Designing a minibinder against a DUF2262 domain

The surface covered by the binder, on the DUF2262 domain-containing protein of Pseudoglutamicibacter cumminsii, is a patch of strands, loops and short helical stretches where aromatic side chains lie among many acidic ones. The binder is a 64-residue miniprotein that presents two helices to it. All structures and binding effects here come from computation, not measurement.

Target sequence: MNYEFHDFETLVEIPGEGQVRLILSDDLDAAYAPLSPEMTARIAEALEKAPEWLAVARQRIREEFPDGEEPELTSVCVLSEPPEPLRFGVSFWLAEDRDHGRGLQFAATETEGYTVVEYGGAEVAFY

Starting binder: MTKEERKERLEKLKKRYKRLSEEMKFYQDNSPNKESPSYLKVIMYLRARLKRLKERIEELEAAL

Backbone model:
């Protein structure tokens, strides 16, 4: 899979979610250079596993809004680069808080688990 | 990060902040339906991005 970013962003297709913004954090050296094959592969794997971390993210949002409508995924932001473990943020739009949405950060484990390490308004996804 | 590298990134971030600010204003000025989910999602996204960019710009400026 090849990604071409313009101004740190590109559009990607996530099955069941449609087109979603994929962003490279401006803190990364990778955001200022062509992506390495290693970086491309880690991004592709994270997007392939979207059903797993979407379930975790939506459950976390449901803890705050138990009667809310399904949150809509709006972006995925890559927050780390090799050799650091994968860290990424995700942002959601919700009817219950249309102006702020919600954002989460995930740390991936060695065994394919995803841990929520931050939660807040949509901007949290981009830290 | 070297001081020269920090200055270069600061200028790139300032340009990006300006472009995203102009994009948000364009959407706000030109959307036919500001209650639509598609409009609201874009504005939420841009506002969140701008908030983080402003914080990064301030951090880089303080480190210079």
């Amino acid at each position: 899979m090849n990604y071409e970013f313009h101004d740190f962003e590109t559009l990607v297709e996530i099955p069941g979610e449609g087109q979603v913004r994929l962003i490279l954090s401006d803190d990364l050296d990778a955001a200022y250079a062509p992506l390495s094959p290693e970086m491309t592969a880690r991004i592709a794997e994270a997007l392939e596993k979207a059903p797993e971390w979407l379930a975790v993210a939506r459950q976390r949002i449901r803890e705050e809004f138990p009667d809310g409508e399904e949150p809509e995924l709006t972006s995925v932001c890559v927050l780390s680069e090799p050799p650091e473990p994968l860290r990424f943020g995700v942002s959601f739009w919700l009817a219950e808080d249309r102006d702020h949405g919600r954002g989460l950060q995930f740390a991936a484990t060695e065994t394919e688990g995803y841990t929520v390490v931050e939660y807040g308004g949509a901007e949290v996804a981009f830290y | 990060m070297t001081k020269e590298e920090r200055k270069e990134r600061l200028e790139k971030l300032k340009k990006r902040y300006k472009r995203l600010s102009e994009e948000m204003k364009f959407y706000q000025d030109n959307s036919p339906n500001k209650e639509s989910p598609s409009y609201l999602k874009v504005i939420m996204y841009l506002r969140a991005r701008l908030k983080r960019l402003k914080e990064r710009i301030e951090e880089l400026e303080a480190a210079l």

The binder's first helix runs past target residues Asp7 to Glu9 and Asp26 to Tyr32. Its second stretches from target Trp93 to Phe126 and Tyr127. Each trial alters the parent, meaning the best design so far, and is compared with it. Mutations are always in the binder.

Trial 1 combines Glu5Asp and Tyr45Arg, which render the binder far less potent in the prediction. Position 5, in the first helix, has no steady target contact. Tyr45, in the second, hydrogen-bonds to target Glu9 and lies against Arg21, Ile23, Ser75 and Phe126. A positive charge beside Arg21 is a plausible problem, but the variant cannot be placed reliably on the target, and neither mutation is tested alone.

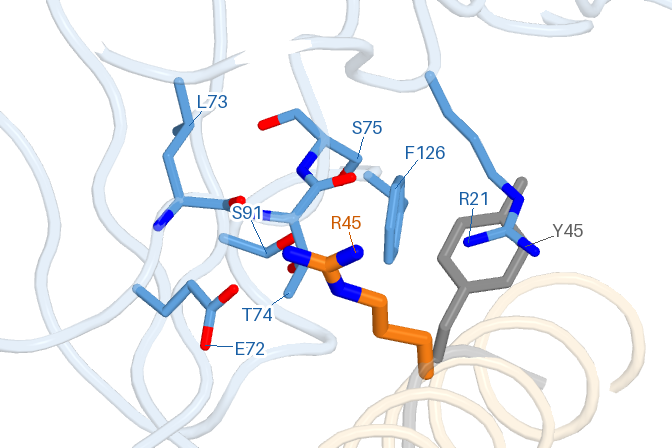
Tyr45Arg laid onto the parent's pose near target Arg21, Ser75 and Phe126, with the old side chain gray, the new one orange and target residues blue. Only one of the repeated predictions is pictured each time, with dashes for its possible hydrogen bonds; a bond that most other predictions lack is treated as absent in the text.

Trial 2 makes Arg16Lys and Arg52Lys. Variant and parent are predicted to bind about equally. In the first helix, Lys16 keeps the salt bridge to target Glu9 and the hydrogen bond to Asp7's backbone. In the second, Lys52 gives up the salt bridge to target Asp27 and the hydrogen bond to Phe126's backbone, yet still rests on Phe126 and Tyr127, which may be enough.

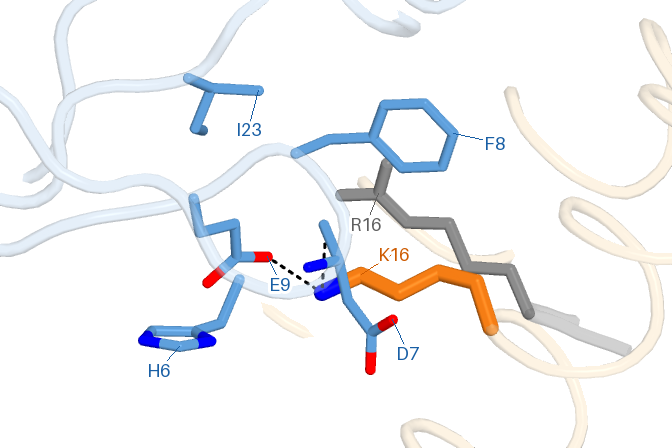
Arg16Lys beside target Asp7, Phe8 and Glu9.

Trial 3, Val42Thr, is classed as neutral for predicted affinity. This second-helix valine makes no consistent target contact, and the similarly sized threonine only grazes target Arg21. The starting design remains the parent.

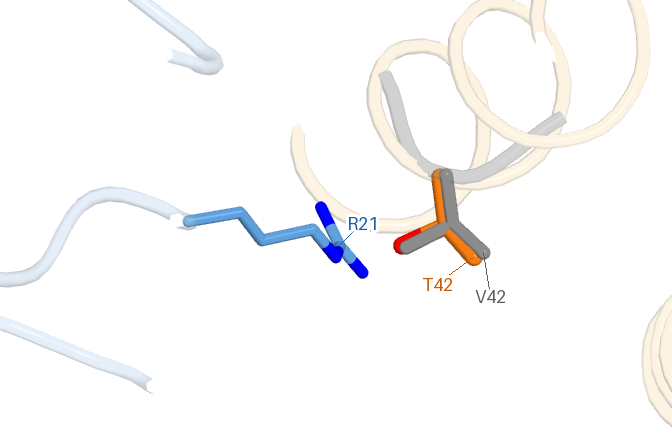
Val42Thr near target Arg21.

Trial 4 brings Leu40Ser and Val42Glu, after which predicted binding improves. Leu40, early in the second helix, lies against target Trp93 and Arg98; serine keeps touching Arg98 and hydrogen-bonds to Trp93. Glu42 forms a salt bridge with target Arg21. In the binder's loop, Glu35 loses its salt bridge to Arg98, while it and Ser36 gain backbone hydrogen bonds to that residue. Better polar pairing probably helps, though the credit cannot be divided. Both mutations are carried forward.

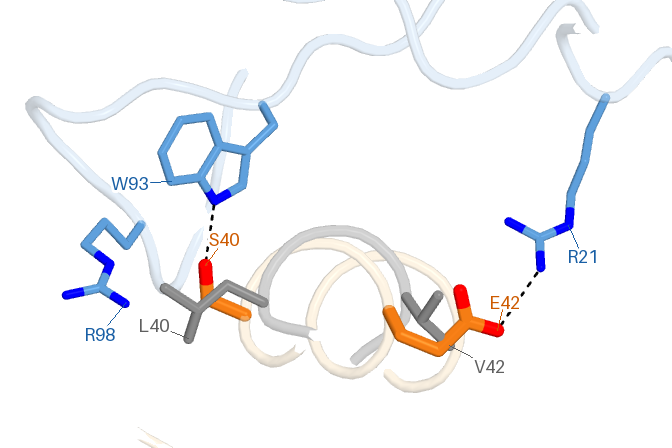
Leu40Ser and Val42Glu with target Arg21, Trp93 and Arg98.

Trial 5, Arg47Val, leaves the binder neither more nor less potent in the model. The second-helix arginine only brushes target Asp99, so little seems lost when valine makes no lasting contact.

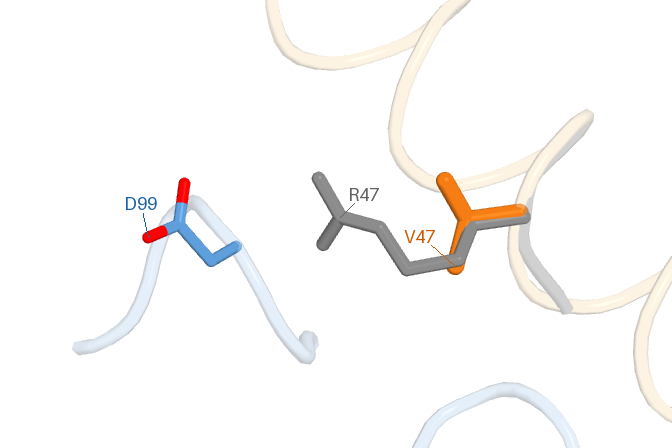
Arg47Val near target Asp99.

Trial 6 is Arg52His, and this variant is expected to bind much like the parent. Histidine drops the salt bridge to target Asp27 but keeps the hydrogen bond to Phe126's backbone and the contact with Phe126 and Tyr127. The bridge again looks dispensable.

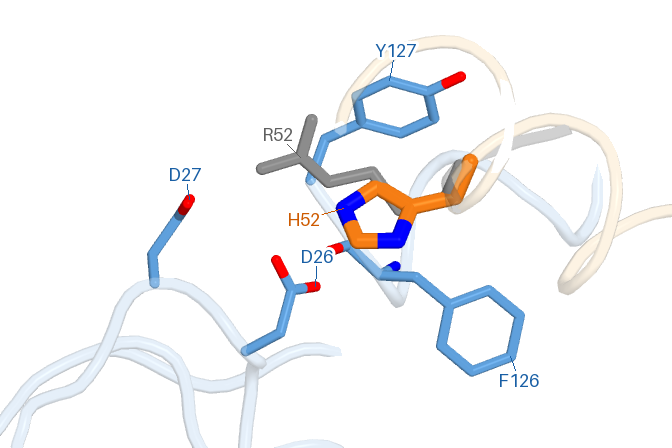
Arg52His among target Asp27, Phe126 and Tyr127.

Trial 7, Arg9Ile, reduces computed affinity. From the first helix, Arg9 forms a salt bridge with target Asp29 and leans on Tyr32. Isoleucine is short, branched and uncharged, and holds neither contact, which likely explains the loss.

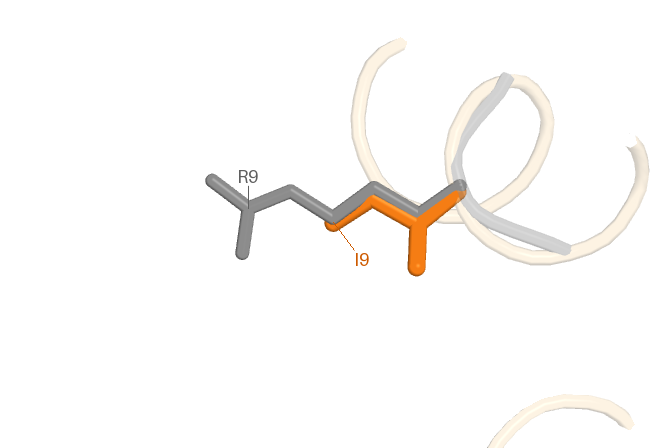
Arg9Ile with the old binder laid onto the new pose, and no target residue close enough to be drawn.

Trial 8 introduces Arg16Tyr, and modelled binding improves. Arginine forms a salt bridge with target Glu9 and a hydrogen bond to Asp7's backbone. Tyrosine gives these up but lies across Asp7, Phe8 and Glu9 and hydrogen-bonds to Glu9. A rigid ring with a polar tip may fit this edge better than a flexible, charged chain. This variant becomes the parent.

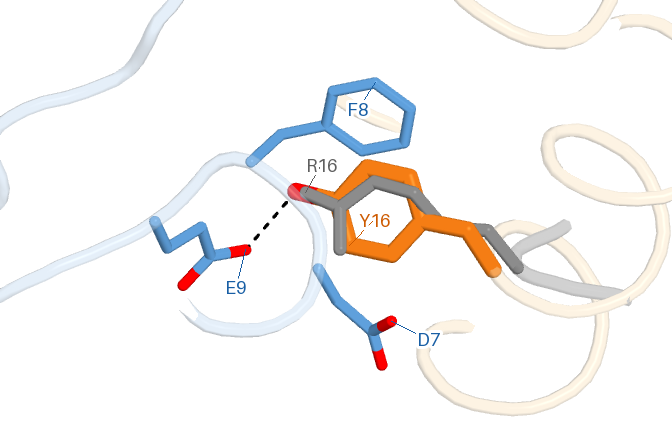
Arg16Tyr against target Asp7, Phe8 and Glu9.

Trial 9, Arg19Lys, leaves predicted potency about where it is. At this first-helix position lysine packs less against target Asp7 but preserves the salt bridge, so either positive side chain seems to serve.

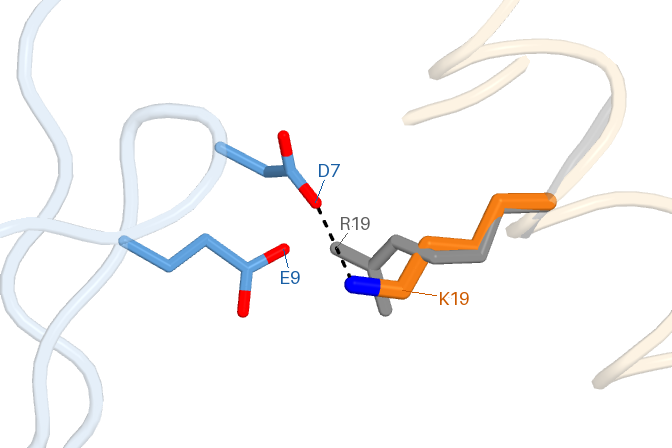
Arg19Lys near target Asp7 and Glu9.

Trial 10 pairs Arg9Gln with Arg19Pro. So how does the variant compare with the parent? It is predicted to bind far more weakly. Gln9 still touches target Tyr32 but loses the salt bridge to Asp29, and Pro19 loses contact with Asp7. Proline also lacks the backbone hydrogen that a helix needs, so it may distort the first helix. These effects cannot be separated here.

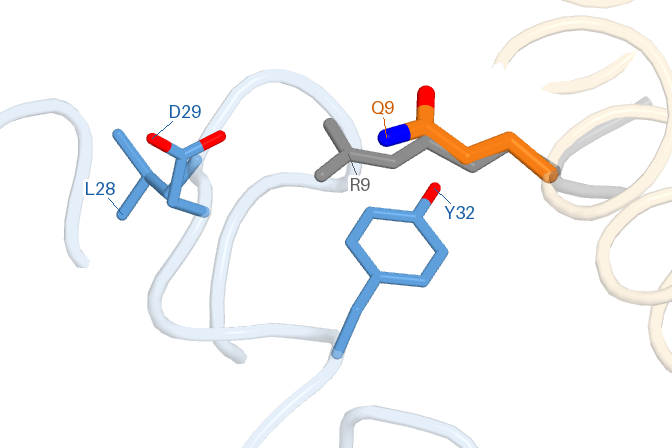
Arg9Gln near target Leu28, Asp29 and Tyr32.

Trial 11, Arg52Lys on its own, counts as affinity-neutral in the prediction. Lysine loses the salt bridge to target Asp27, stays against Phe126 and Tyr127, and hydrogen-bonds to Tyr127's backbone. Every residue tried here keeps this aromatic contact, suggesting that it matters more than the bridge.

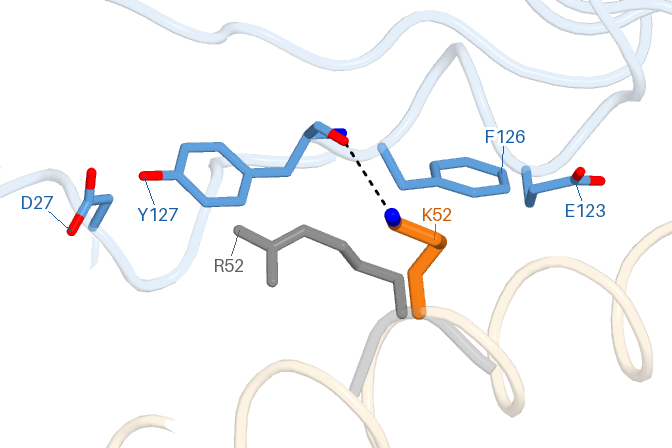
Arg52Lys beside target Asp27, Phe126 and Tyr127.

Trial 12 makes Pro37Glu, and computed binding remains comparable. At the start of the second helix, glutamate touches target Trp93 as proline does. It also brings a negative charge close to target Glu72, apparently at little cost.

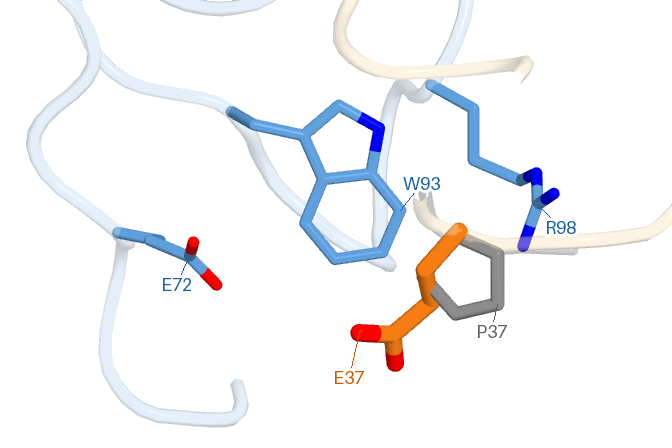
Pro37Glu near target Glu72, Trp93 and Arg98.

Trial 13 joins Leu13Phe and Glu35Phe, rendering the binder less potent by prediction. In the first helix, Phe13 keeps leucine's contacts with target Phe8 and Asp26 and adds Tyr32. In the loop, Phe35 keeps the backbone hydrogen bond to target Arg98. The contacts do not explain the decline, and either mutation could be responsible.

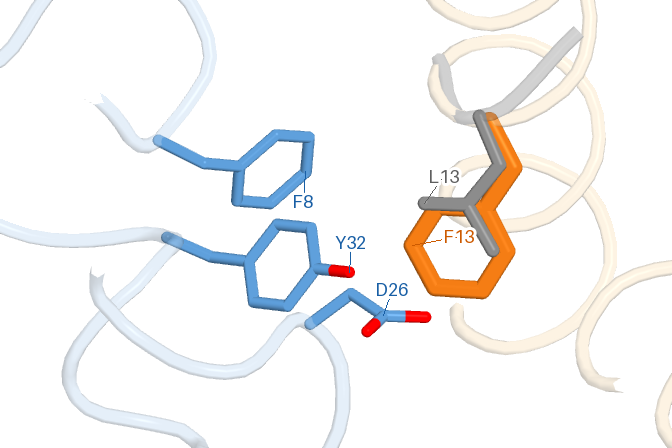
Leu13Phe among target Phe8, Asp26 and Tyr32.

Trial 14 is Arg49Asn, with variant and parent expected to bind about the same. In the middle of the second helix, the shorter asparagine no longer reaches target Ile23 but still meets Phe126. A long, charged side chain seems unnecessary here.

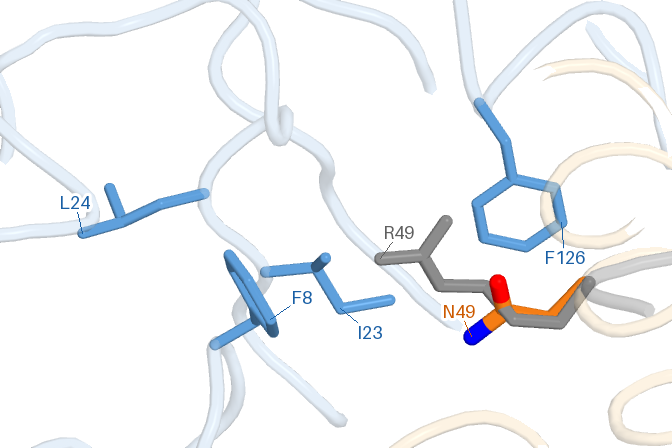
Arg49Asn near target Ile23 and Phe126.

Trial 15, Arg47Lys, rates as neutral for modelled affinity. Lysine loses arginine's glancing contact with target Asp99. As with valine, this suggests that the position contributes little.

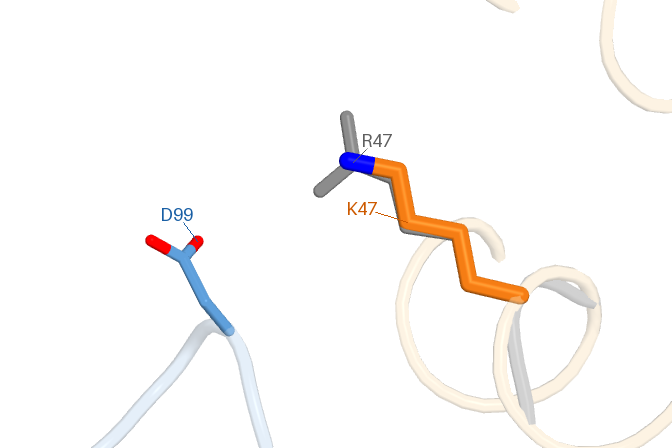
Arg47Lys near target Asp99.

Trial 16 makes Tyr16Lys and Lys34Trp, after which predicted binding deteriorates. Lys16 forms a salt bridge with target Glu9 and a hydrogen bond to Asp7's backbone, but loses the ring's packing against Phe8 and Glu9. In the loop, Trp34 only skims target Arg98, as lysine does. Losing tyrosine is the likelier cause, in keeping with trial 8, though tryptophan may contribute.

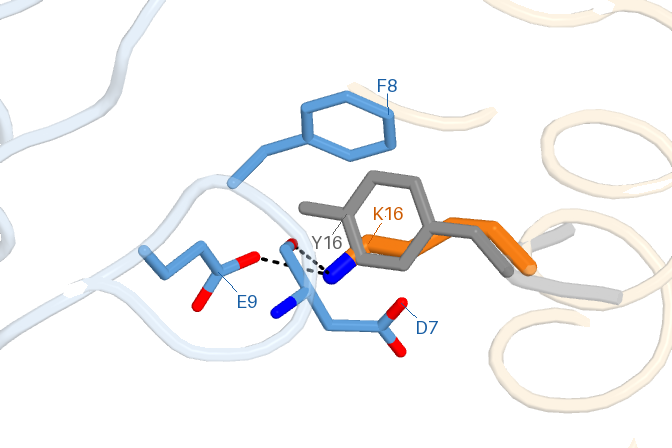
Tyr16Lys beside target Asp7, Phe8 and Glu9.

Trial 17 combines Pro37Glu with Arg56Leu, making the binder less potent in the model. Glu37 again touches target Trp93 and sits near Glu72. Late in the second helix, Arg56 forms salt bridges with target Asp26 and Asp27, whereas leucine merely touches Asp26. Since Pro37Glu alone is neutral on this parent, the lost charge pairing at position 56 is the probable cause.

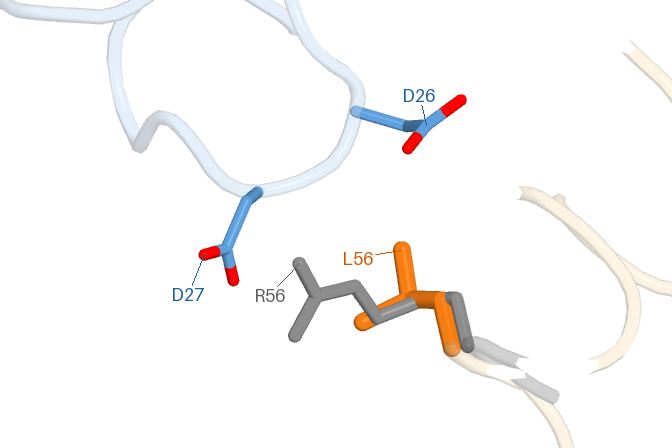
Arg56Leu beside target Asp26 and Asp27.

Trial 18 makes Tyr45Gln and Glu55Ile, and the variant is predicted to bind about as well as the parent. Of tyrosine's contacts, Gln45 retains only target Arg21. Further along the second helix, Ile55 loses glutamate's hydrogen bond and packing with target Tyr127. Binder Arg49 gains a salt bridge to target Glu9, which may compensate, but the contacts do not fully explain this tolerance. A residue with many contacts can still be replaceable.

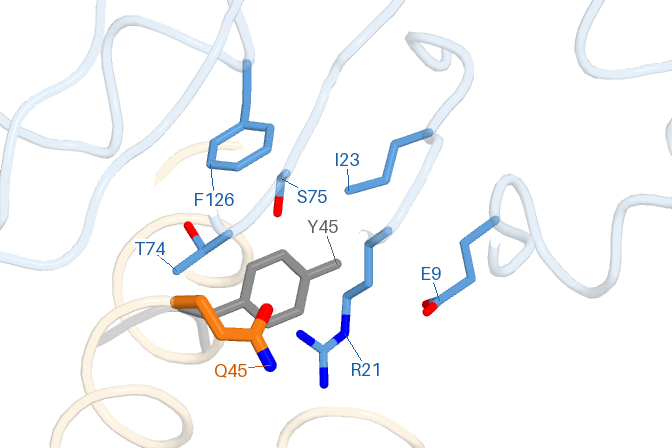
Tyr45Gln near target Glu9, Arg21, Ile23 and Phe126.

The best design overall is the variant from trial 8, carrying Arg16Tyr, Leu40Ser and Val42Glu. It has a confidently modelled interface and is predicted to bind far better than the starting design.

Final binder: MTKEERKERLEKLKKYYKRLSEEMKFYQDNSPNKESPSYSKEIMYLRARLKRLKERIEELEAAL

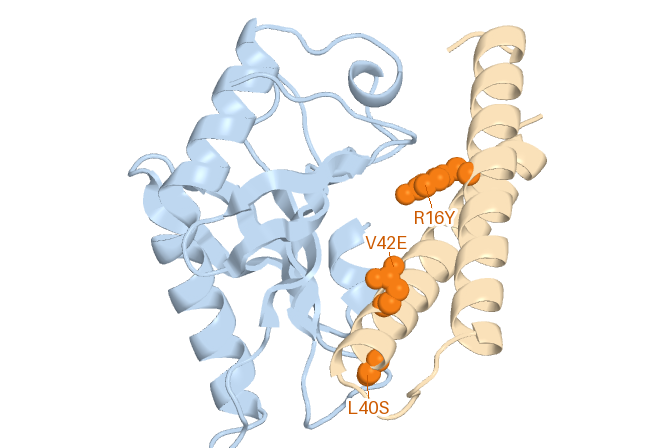
The final complex, with the target pale blue, the binder pale orange and the side chains of Arg16Tyr, Leu40Ser and Val42Glu as orange spheres.

Against this target, the predictions favor positive side chains facing the acidic rim: binder Arg9 at target Asp29, Arg56 at Asp26 and Asp27, and arginine or lysine at position 19 beside Asp7. They favor tyrosine at position 16, across target Asp7, Phe8 and Glu9. They also favor, as a pair, a small polar serine at 40 near target Trp93 and Arg98 and a glutamate at 42 opposite Arg21.

Binder Met44 and Ala48 provide central nonpolar packing, against target Trp93 and Phe126 respectively, while Lys41 and Lys51 pair with target Glu72 and Glu123, although no trial tests these positions. Position 52 accepts arginine, lysine or histidine against target Phe126 and Tyr127, and positions 37, 47 and 49 tolerate the replacements tried. The predictions argue against removing the charge at 9 or 56, or returning 16 to a basic residue. With less certainty, because the evidence comes from paired mutations, they also disfavor proline at 19, arginine at 45, and phenylalanines at 13 and 35 together.